# Designing an antibody against 3-dehydroquinate dehydratase

The target is 3-dehydroquinate dehydratase: MCILILRGPQADPAPLAPMQLPECAGRALRTLACADVDSLIAELHAAGGDAEVELVLLDSGDLPLSERSCALALRAAVDALPTPYIELHTDSDQELEPWLHAQHAPLAVVITPHDALRAYAMSLGIAARCLPSMHAPLRVAA

The starting antibody Fv, with each chain numbered sequentially, is: VH: QVQLVQSGAEVKKPGASVKVSCKASGYDAKYSDIHWVRQAPGQRPEWMGWIFFLNGAIKYSQKFQDRVNLTRDTSASTVFMELINLRFEDTAIYYCIRTYPEAPWGQGTLVTVSS VL: EIVLTQSPLSLPVTLGQPASISCRSSQDLQRLGVPAFLNWFQQRPGQSPRRLIYKASNRDSGVPDRFSGSGSGTDFTLRISRVEAEDIGVYYCMQSLQYPLTFGQGTRLEIK

A model of the two together, with the target as the first chain:
Amino acid sequence: MCILILRGPQADPAPLAPMQLPECAGRALRTLACADVDSLIAELHAAGGDAEVELVLLDSGDLPLSERSCALALRAAVDALPTPYIELHTDSDQELEPWLHAQHAPLAVVITPHDALRAYAMSLGIAARCLPSMHAPLRVAA
Amino acid sequence: QVQLVQSGAEVKKPGASVKVSCKASGYDAKYSDIHWVRQAPGQRPEWMGWIFFLNGAIKYSQKFQDRVNLTRDTSASTVFMELINLRFEDTAIYYCIRTYPEAPWGQGTLVTVSS
Amino acid sequence: EIVLTQSPLSLPVTLGQPASISCRSSQDLQRLGVPAFLNWFQQRPGQSPRRLIYKASNRDSGVPDRFSGSGSGTDFTLRISRVEAEDIGVYYCMQSLQYPLTFGQGTRLEIK
């Protein structure tokens, strides 16, 4: 089981060294940096059927949402996503709701201007509190 | 008005292959994920795989992984499903579908496998 | 692979009377904060299936309001408040939570 981090093409390039992020309740973190909005939309659809993905962190950055066909396609991908997602913004103030009006609202919207590490830490903290803990070995309680 | 229009019925012998086309019309197919489903007579539909039109990303059902090939022609707004090494149990109606936001189904393509 | 089990498999009804079809999933179809990804389709004789309900309870565009969906988790129901002659056909539930997408066995609705 994993948490999937999807980064849009204009998302903050600041390196999130893969291992500076806290482990999220024993779940693996998988990051996909998308070369363009087309790839981001495709990866959302692929995540929608992936039984290993429990939650998506969507670090969208600036996207060409003034193009109506793009906004409609991204809305469709978000609305087809069967998992919760968290929307992150660091160097972009392009929140998705005004453009998409998606029916599938994010679990949270995290905005930390110029502080990507904090955005990810807050988002993973929210995910850890909302997702079931990984199963620990059963222990008999007295 | 969104429509998916498929190629016509086919009769094949065991061991042959079949290639079914599916053309999207009435909307921009650029961002479509197209799924393929088949329905044998009197049976429930069975999912075979999907293709994302724009970049050709694919996912196959494990059952069909070794025998199905999905491709697309972006200039013609068309996807193709090829099934190789046909068997009698592959006799079915094959549908291309979209699942969200609208869920159009193609009209279906009957593939009959008989000796 | 998620298994969907429908009941009944054959449903004779009188015109104007209600009908109800059950779908049970082998796994929970609902993730945290997200509607269950359970769909209902109608297949009239000789036609392609047509979606009636998506995300358990949302009626698709152009679907008469006598059709409704309900349920969560593993148990789902399609209801027709007043059966009409054009409602004859086979009804399938389908899950779109994960690949492979899977269908129920179907329920054949017939007029008595």
């Amino acid at each position: 089981m994993c948490i999937l981090i999807l980064r849009g093409p204009q998302a903050d390039p600041a390196p999130l060294a893969p291992m500076q992020l806290p482990e999220c309740a024993g779940r693996a973190l998988r990051t996909l940096a998308c070369a363009d909005v087309d790839s981001l939309i495709a990866e959302l659809h692929a995540a929608g059927g992936d039984a290993e993905v429990e939650l998506v962190l969507l670090d969208s950055g600036d996207l060409p949402l003034s193009e109506r066909s793009c906004a409609l396609a991204l809305r469709a991908a978000v609305d087809a996503l069967p998992t919760p997602y968290i929307e992150l913004h660091t160097d972009s103030d392009q929140e998705l709701e005004p453009w998409l009006h998606a029916q599938h609202a994010p679990l949270a919207v995290v905005i930390t201007p110029h502080d990507a590490l904090r955005a990810y830490a807050m988002s993973l903290g929210i995910a850890a509190r909302c997702l079931p803990s990984m199963h620990a070995p059963l222990r008999v309680a007295a | 008005q969104v429509q998916l229009v498929q190629s016509g019925a086919e009769v094949k012998k065991p061991g042959a292959s079949v290639k079914v086309s599916c053309k999207a019309s009435g909307y921009d197919a650029k961002y479509s994920d197209i799924h393929w489903v088949r329905q044998a007579p009197g049976q429930r539909p069975e999912w075979m795989g999907w293709i994302f039109f724009l970049n050709g990303a694919i996912k196959y059902s494990q059952k069909f992984q070794d025998r199905v090939n999905l491709t697309r022609d972006t200039s013609a707004s068309t996807v193709f499903m090829e099934l190789i090494n046909l068997r009698f149990e592959d006799t079915a109606i094959y549908y291309c579908i979209r699942t969200y936001p609208e869920a159009p189904w193609g009209q279906g393509t009957l593939v009959t496998v008989s000796s | 692979e998620i298994v969907l089990t429908q009941s009944p498999l054959s449903l004779p009804v009188t015109l104007g009377q209600p009908a109800s079809i059950s779908c049970r999933s082998s796994q929970d179809l609902q993730r945290l904060g997200v509607p269950a990804f359970l769909n209902w389709f109608q297949q009239r004789p000789g036609q392609s299936p047509r979606r009636l309900i998506y995300k358990a309870s949302n009626r698709d565009s152009g679907v008469p309001d006598r059709f409704s969906g309900s349920g969560s988790g593993t148990d789902f129901t399609l209801r027709i408040s007043r059966v009409e002659a054009e409602d004859i056909g086979v009804y399938y539930c389908m899950q779109s939570l994960q690949y492979p997408l899977t269908f129920g066995q179907g329920t054949r609705l017939e007029i008595k």

All structures and binding effects described here are computed predictions, not experimental measurements.

## The heavy chain near target His45

The first design, heavy-chain K30H/W50F, is predicted to be harmful. In the starting antibody, Lys30 in CDR-H1 has no lasting contact with the target, while Trp50 in CDR-H2 rests against the target's helical His45 and Ala46. With both replaced, the complex has no reliable modelled arrangement, so the loss cannot be traced to either residue. The starting antibody remains the current lead.

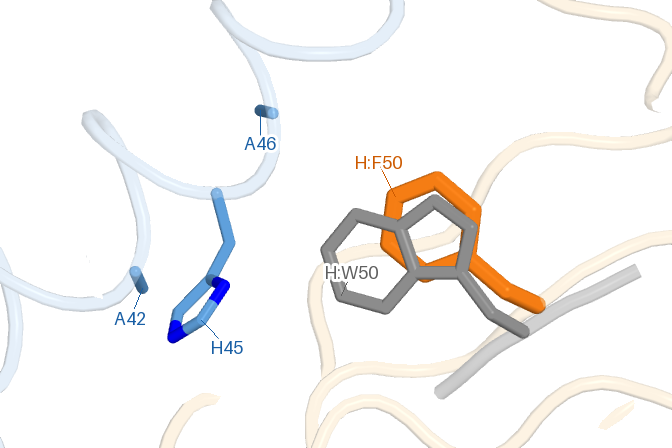
Heavy-chain W50F near target Ala42, His45 and Ala46, with the old side chain in gray, the new one in orange and target residues in blue. Only one of the repeated predictions is pictured each time, with dashes for its possible hydrogen bonds; the description keeps to bonds found in a majority of the models.

On its own, heavy-chain W50F is predicted to be harmless. The smaller phenylalanine ring no longer holds contact with target His45 and Ala46, yet the design fares about as well as the current lead. Those contacts therefore seem dispensable, and the previous loss probably comes from K30H or from the pairing. With no gain to offer, the change is not kept.

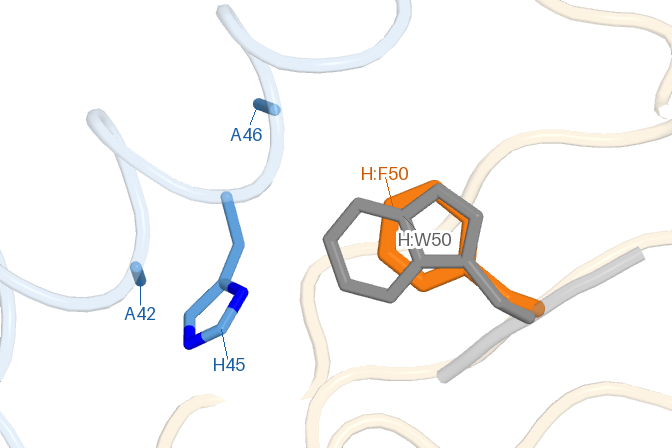
Heavy-chain W50F beside target Ala42, His45 and Ala46.

## CDR-L1 and CDR-H3 around target residues 76 to 82

Light-chain F37M is predicted to be helpful. Phe37 in CDR-L1 lies against target Ala80, Leu81 and Pro82, where a helix gives way to a loop. Methionine touches only Pro82, while elsewhere heavy-chain Tyr27 gains a contact with target Ser69. A flexible nonpolar side chain may fit this corner more easily than a rigid ring and let the antibody settle differently. This design becomes the current lead.

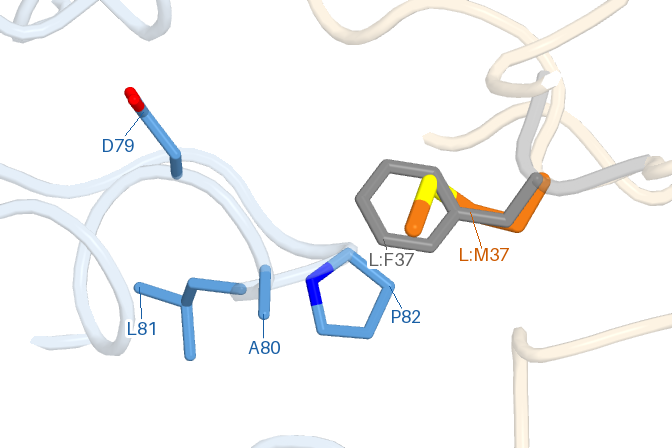
Light-chain F37M beside target Asp79, Ala80, Leu81 and Pro82.

Heavy-chain P101A is predicted to be harmful. Pro101 in CDR-H3 sits against target Ala76, a contact that alanine does not maintain, and neighboring heavy-chain Tyr100 also loses touch with target Asp79. Because proline restricts the backbone, it may both supply a nonpolar surface and hold the tyrosine in position. Pro101 stays.

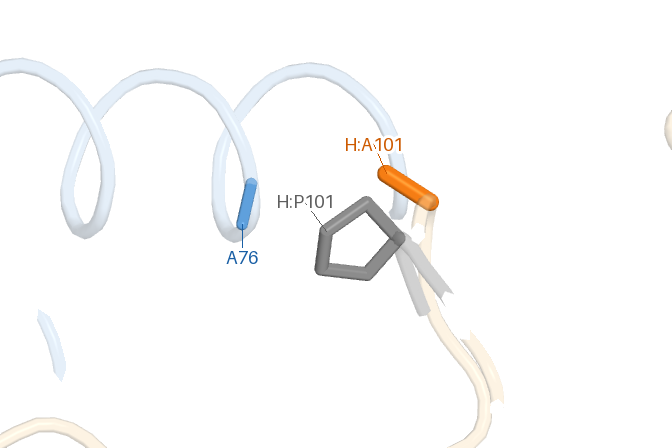
Heavy-chain P101A near target Ala76.

Combining heavy-chain Y100R with light-chain L32Y is also predicted to be harmful. Tyr100 lies across target Asp79 and Ala80, whereas arginine only grazes Ala76, and heavy-chain Pro101 loses its own contact with that alanine. No salt bridge to Asp79 appears, despite the opposite charges. In CDR-L1, the new tyrosine keeps Leu32's contact with target Cys130 and also reaches Leu107. The disturbed CDR-H3 packing is a plausible cause, but this design cannot separate the two changes, and neither is kept.

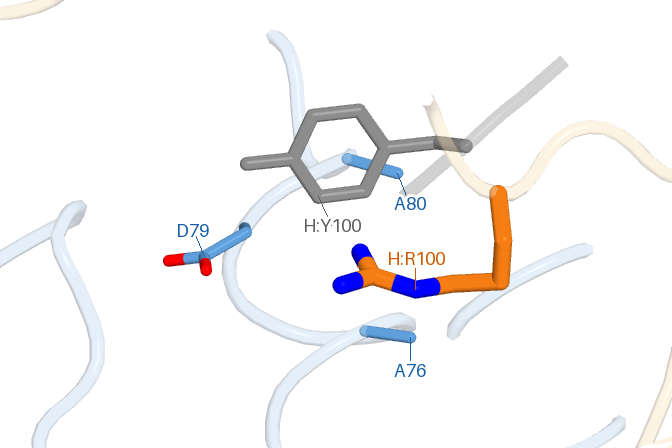
Heavy-chain Y100R near target Ala76, Asp79 and Ala80.

Pairing heavy-chain Y100R with light-chain L32E is predicted to be very harmful. The contacts of Tyr100 with target Asp79 and Ala80, and of Leu32 with Cys130, give way to a complex that cannot be modelled with confidence. Since the arginine is shared with the previous design, glutamate seems to suit position 32 less than tyrosine does, perhaps because a charge is costly beside a largely nonpolar patch. The current lead is unchanged.

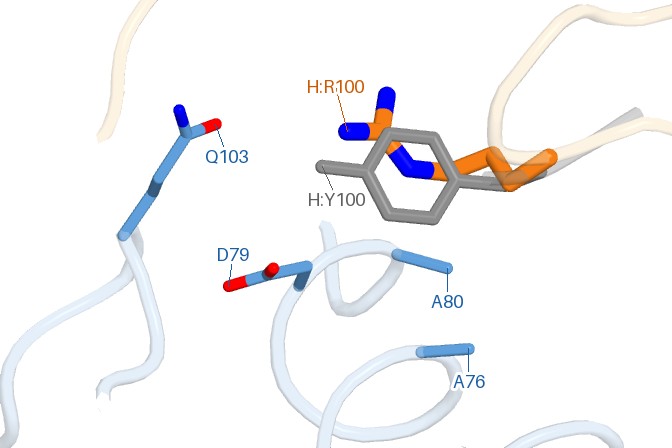
Heavy-chain Y100R with target Ala76, Asp79, Ala80 and Gln103.

Taken alone, light-chain L32N is predicted to be harmful. Asparagine still touches target Cys130, as leucine does, and even adds a hydrogen bond to its backbone. A polar group must shed water to enter an interface, however, and the new bond may not repay that cost. Leu32 is retained, and its nonpolar character seems to be what this site favors.

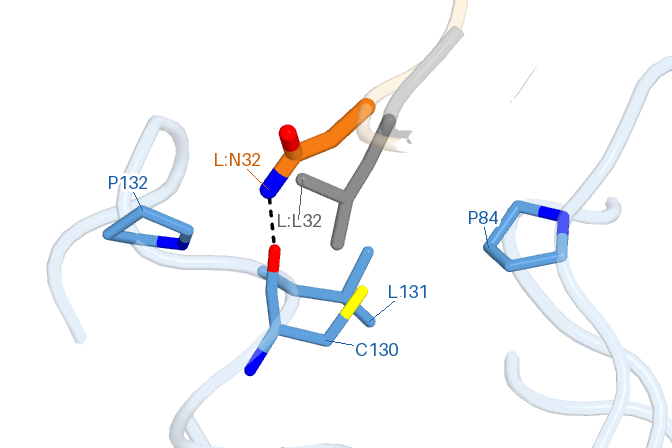
Light-chain L32N near target Pro84, Cys130, Leu131 and Pro132.

## CDR-H1 and CDR-H2 around target Asp38

Heavy-chain Y31L together with light-chain R31Y is predicted to be very harmful. In the current lead, heavy-chain Tyr31 hydrogen-bonds to target Asp38 and nestles against Ile41, Ser69, Cys70 and Ala73, bridging two helices. Light-chain Arg31 hydrogen-bonds to the backbone of target Val53. Leucine lacks the tyrosine's hydroxyl, and tyrosine lacks the arginine's charge and flexibility. No dependable binding arrangement emerges, so either change could be responsible, and both are discarded.

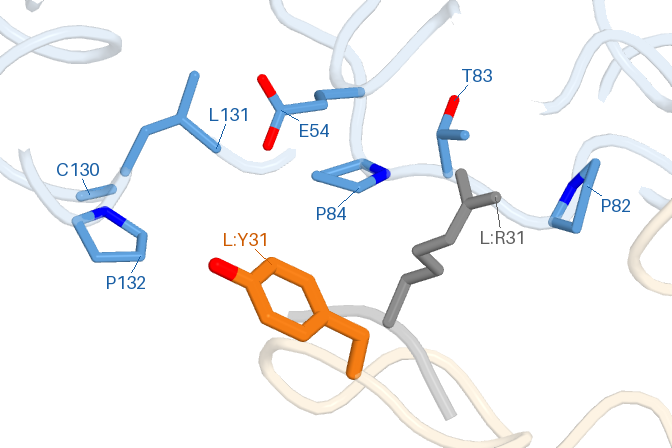
Light-chain R31Y, laid onto the earlier design's pose, near target Glu54, Pro82, Thr83, Pro84 and Cys130.

The single heavy-chain change Y31K is likewise predicted to be very harmful, again leaving the antibody's placement uncertain. Lysine could in principle pair with target Asp38, but it has no flat ring to lay against Ile41, Ser69, Cys70 and Ala73. The site appears to need a ring and a hydrogen-bonding tip together, which neither lysine nor leucine provides. Tyr31 stays.

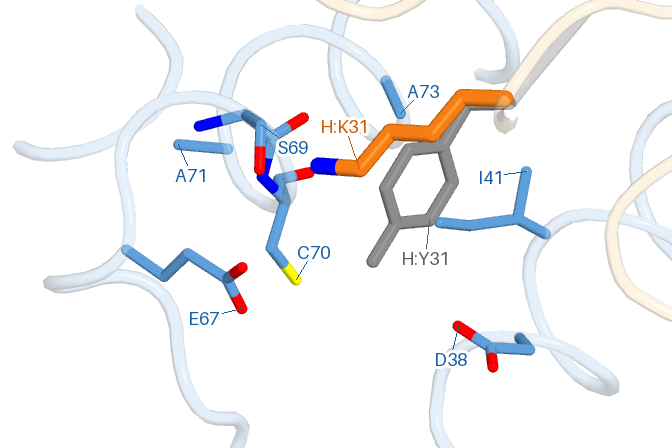
Heavy-chain Y31K, laid onto the earlier design's pose, among target Asp38, Ile41, Ser69, Cys70 and Ala73.

Heavy-chain L54D, in CDR-H2, is predicted to be very harmful too. Leu54 leans on target Asp38, and with aspartate in its place the complex has no trustworthy model. The likely reason is that two negative charges would meet, right where heavy-chain Tyr31 makes its hydrogen bond. The leucine is kept.

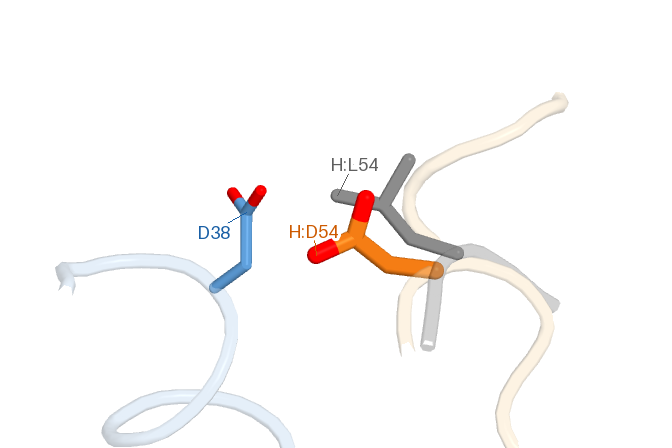
Heavy-chain L54D, laid onto the earlier design's pose, beside target Asp38.

Further along CDR-H2, heavy-chain A57G is predicted to be harmless. Neither alanine nor glycine makes a persistent contact with the target, so the methyl group seems to contribute little. Heavy-chain Tyr27 loses its contact with target Ser69 at no evident cost, which suggests that this contact alone does not explain the earlier benefit of light-chain F37M. The change is not carried forward.

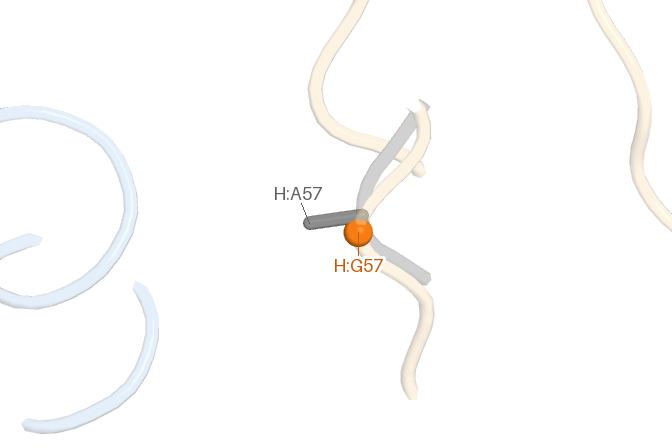
Heavy-chain A57G, with no target residue close enough to be drawn.

## CDR-H3 against the helix bearing target Ala76

Heavy-chain Y100K is predicted to be harmful. Like arginine before it, lysine gives up the tyrosine's contacts with target Asp79 and Ala80 and only brushes Ala76. Heavy-chain Pro101 again loses Ala76, and heavy-chain Tyr27 loses target Leu72. Both basic residues thus disturb packing along this helix, suggesting that its alanine-rich face suits a broad ring better than a flexible, charged chain. Tyr100 remains.

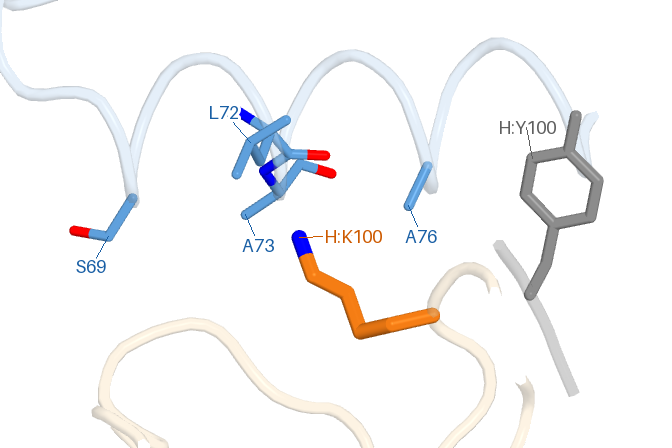
Heavy-chain Y100K, with the old binder laid onto the new pose, near target Ser69, Leu72, Ala73 and Ala76.

## The edge of CDR-H1 and the CDR-L3 loop

Heavy-chain D28G with light-chain S96D is predicted to be helpful. Asp28 in CDR-H1 touches and hydrogen-bonds to target Ser69, and glycine gives up both interactions. Ser96 in CDR-L3 only skims target Gly48 and Pro82, and aspartate skims just Gly48. Elsewhere, heavy-chain Tyr27 gains a contact with target Arg68, and light-chain Leu32 gains one with Pro84. The changed residues' own contacts do not explain the benefit. A small shift in the loops might, but neither change can be credited separately. Both enter the current lead.

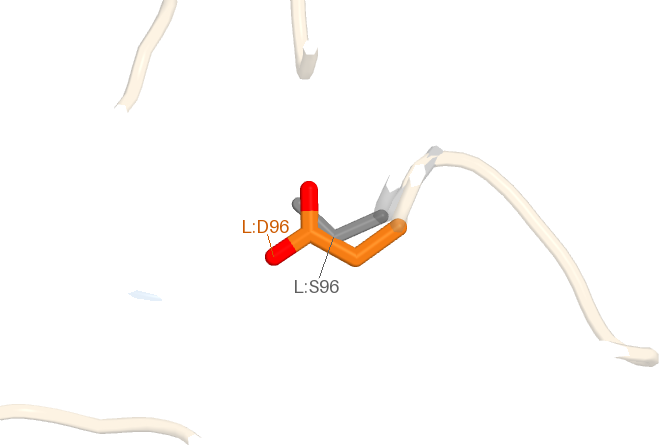
Light-chain S96D, with no target residue close enough to be drawn.

Light-chain Y99R is predicted to be helpful. Both the old and new CDR-L3 residues rest on target Gly49 and form a backbone-to-backbone hydrogen bond with it. Tyrosine also hydrogen-bonds to the backbone of target His45, whereas arginine bonds to that of Ala46. These residues lie at the C-terminal end of a helix, where exposed carbonyl oxygens can favor a positive side chain, which may account for the gain. Light-chain Leu32 also reaches target Leu107, while the recently gained contacts with Arg68 and Pro84 disappear. The change is kept.

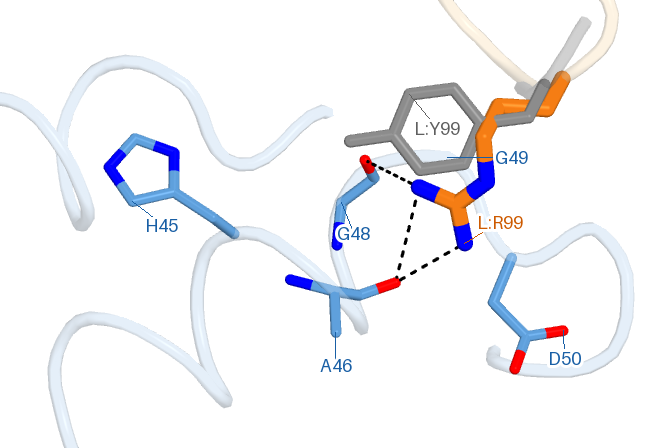
Light-chain Y99R near target His45, Ala46, Gly48, Gly49 and Asp50.

## The resulting antibody

The best design carries heavy-chain D28G and light-chain F37M/S96D/Y99R. It has a confidently modelled interface and is predicted to be far better than the starting antibody.

Its sequence is: VH: QVQLVQSGAEVKKPGASVKVSCKASGYGAKYSDIHWVRQAPGQRPEWMGWIFFLNGAIKYSQKFQDRVNLTRDTSASTVFMELINLRFEDTAIYYCIRTYPEAPWGQGTLVTVSS VL: EIVLTQSPLSLPVTLGQPASISCRSSQDLQRLGVPAMLNWFQQRPGQSPRRLIYKASNRDSGVPDRFSGSGSGTDFTLRISRVEAEDIGVYYCMQDLQRPLTFGQGTRLEIK

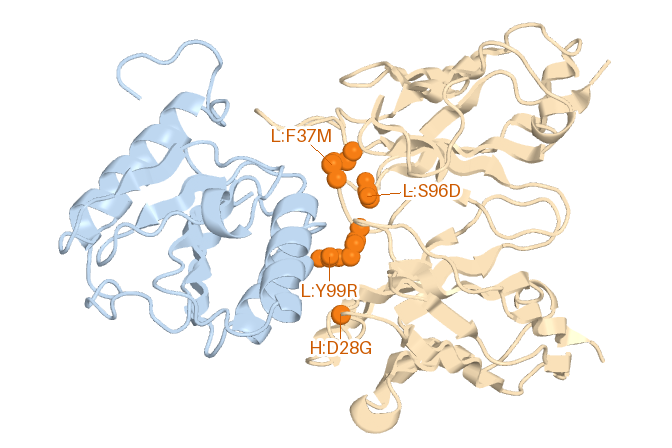
The whole final complex, with the target in pale blue, the antibody in pale orange and side chains that differ from the start as orange spheres.

## What the target wants from a binder

On the heavy-chain side, the predictions favor a tyrosine at position 31, spanning the two target helices and hydrogen-bonding to Asp38, with nonpolar Leu54 beside that aspartate. They also favor aromatic Tyr100 and rigid Pro101 against target Ala76, Asp79 and Ala80. Heavy-chain Phe52 covers target Ile41, Ala42 and His45, though its importance is untested, while positions 50 and 57 tolerate a smaller residue.

On the light-chain side, they favor leucine at position 32 against target Leu107 and Cys130, flexible methionine at 37 against Pro82, and arginine at 99 by the backbone of Ala46 and Gly49. Heavy-chain Gly28 and light-chain Asp96 are supported only as a pair.

The predictions disfavor an acid facing target Asp38, basic residues in place of heavy-chain Tyr31 or Tyr100, loss of the CDR-H3 proline, and small polar or acidic residues beside target Cys130. On this surface, a well-fitted side chain appears to matter more than an extra hydrogen bond or a nearby opposite charge.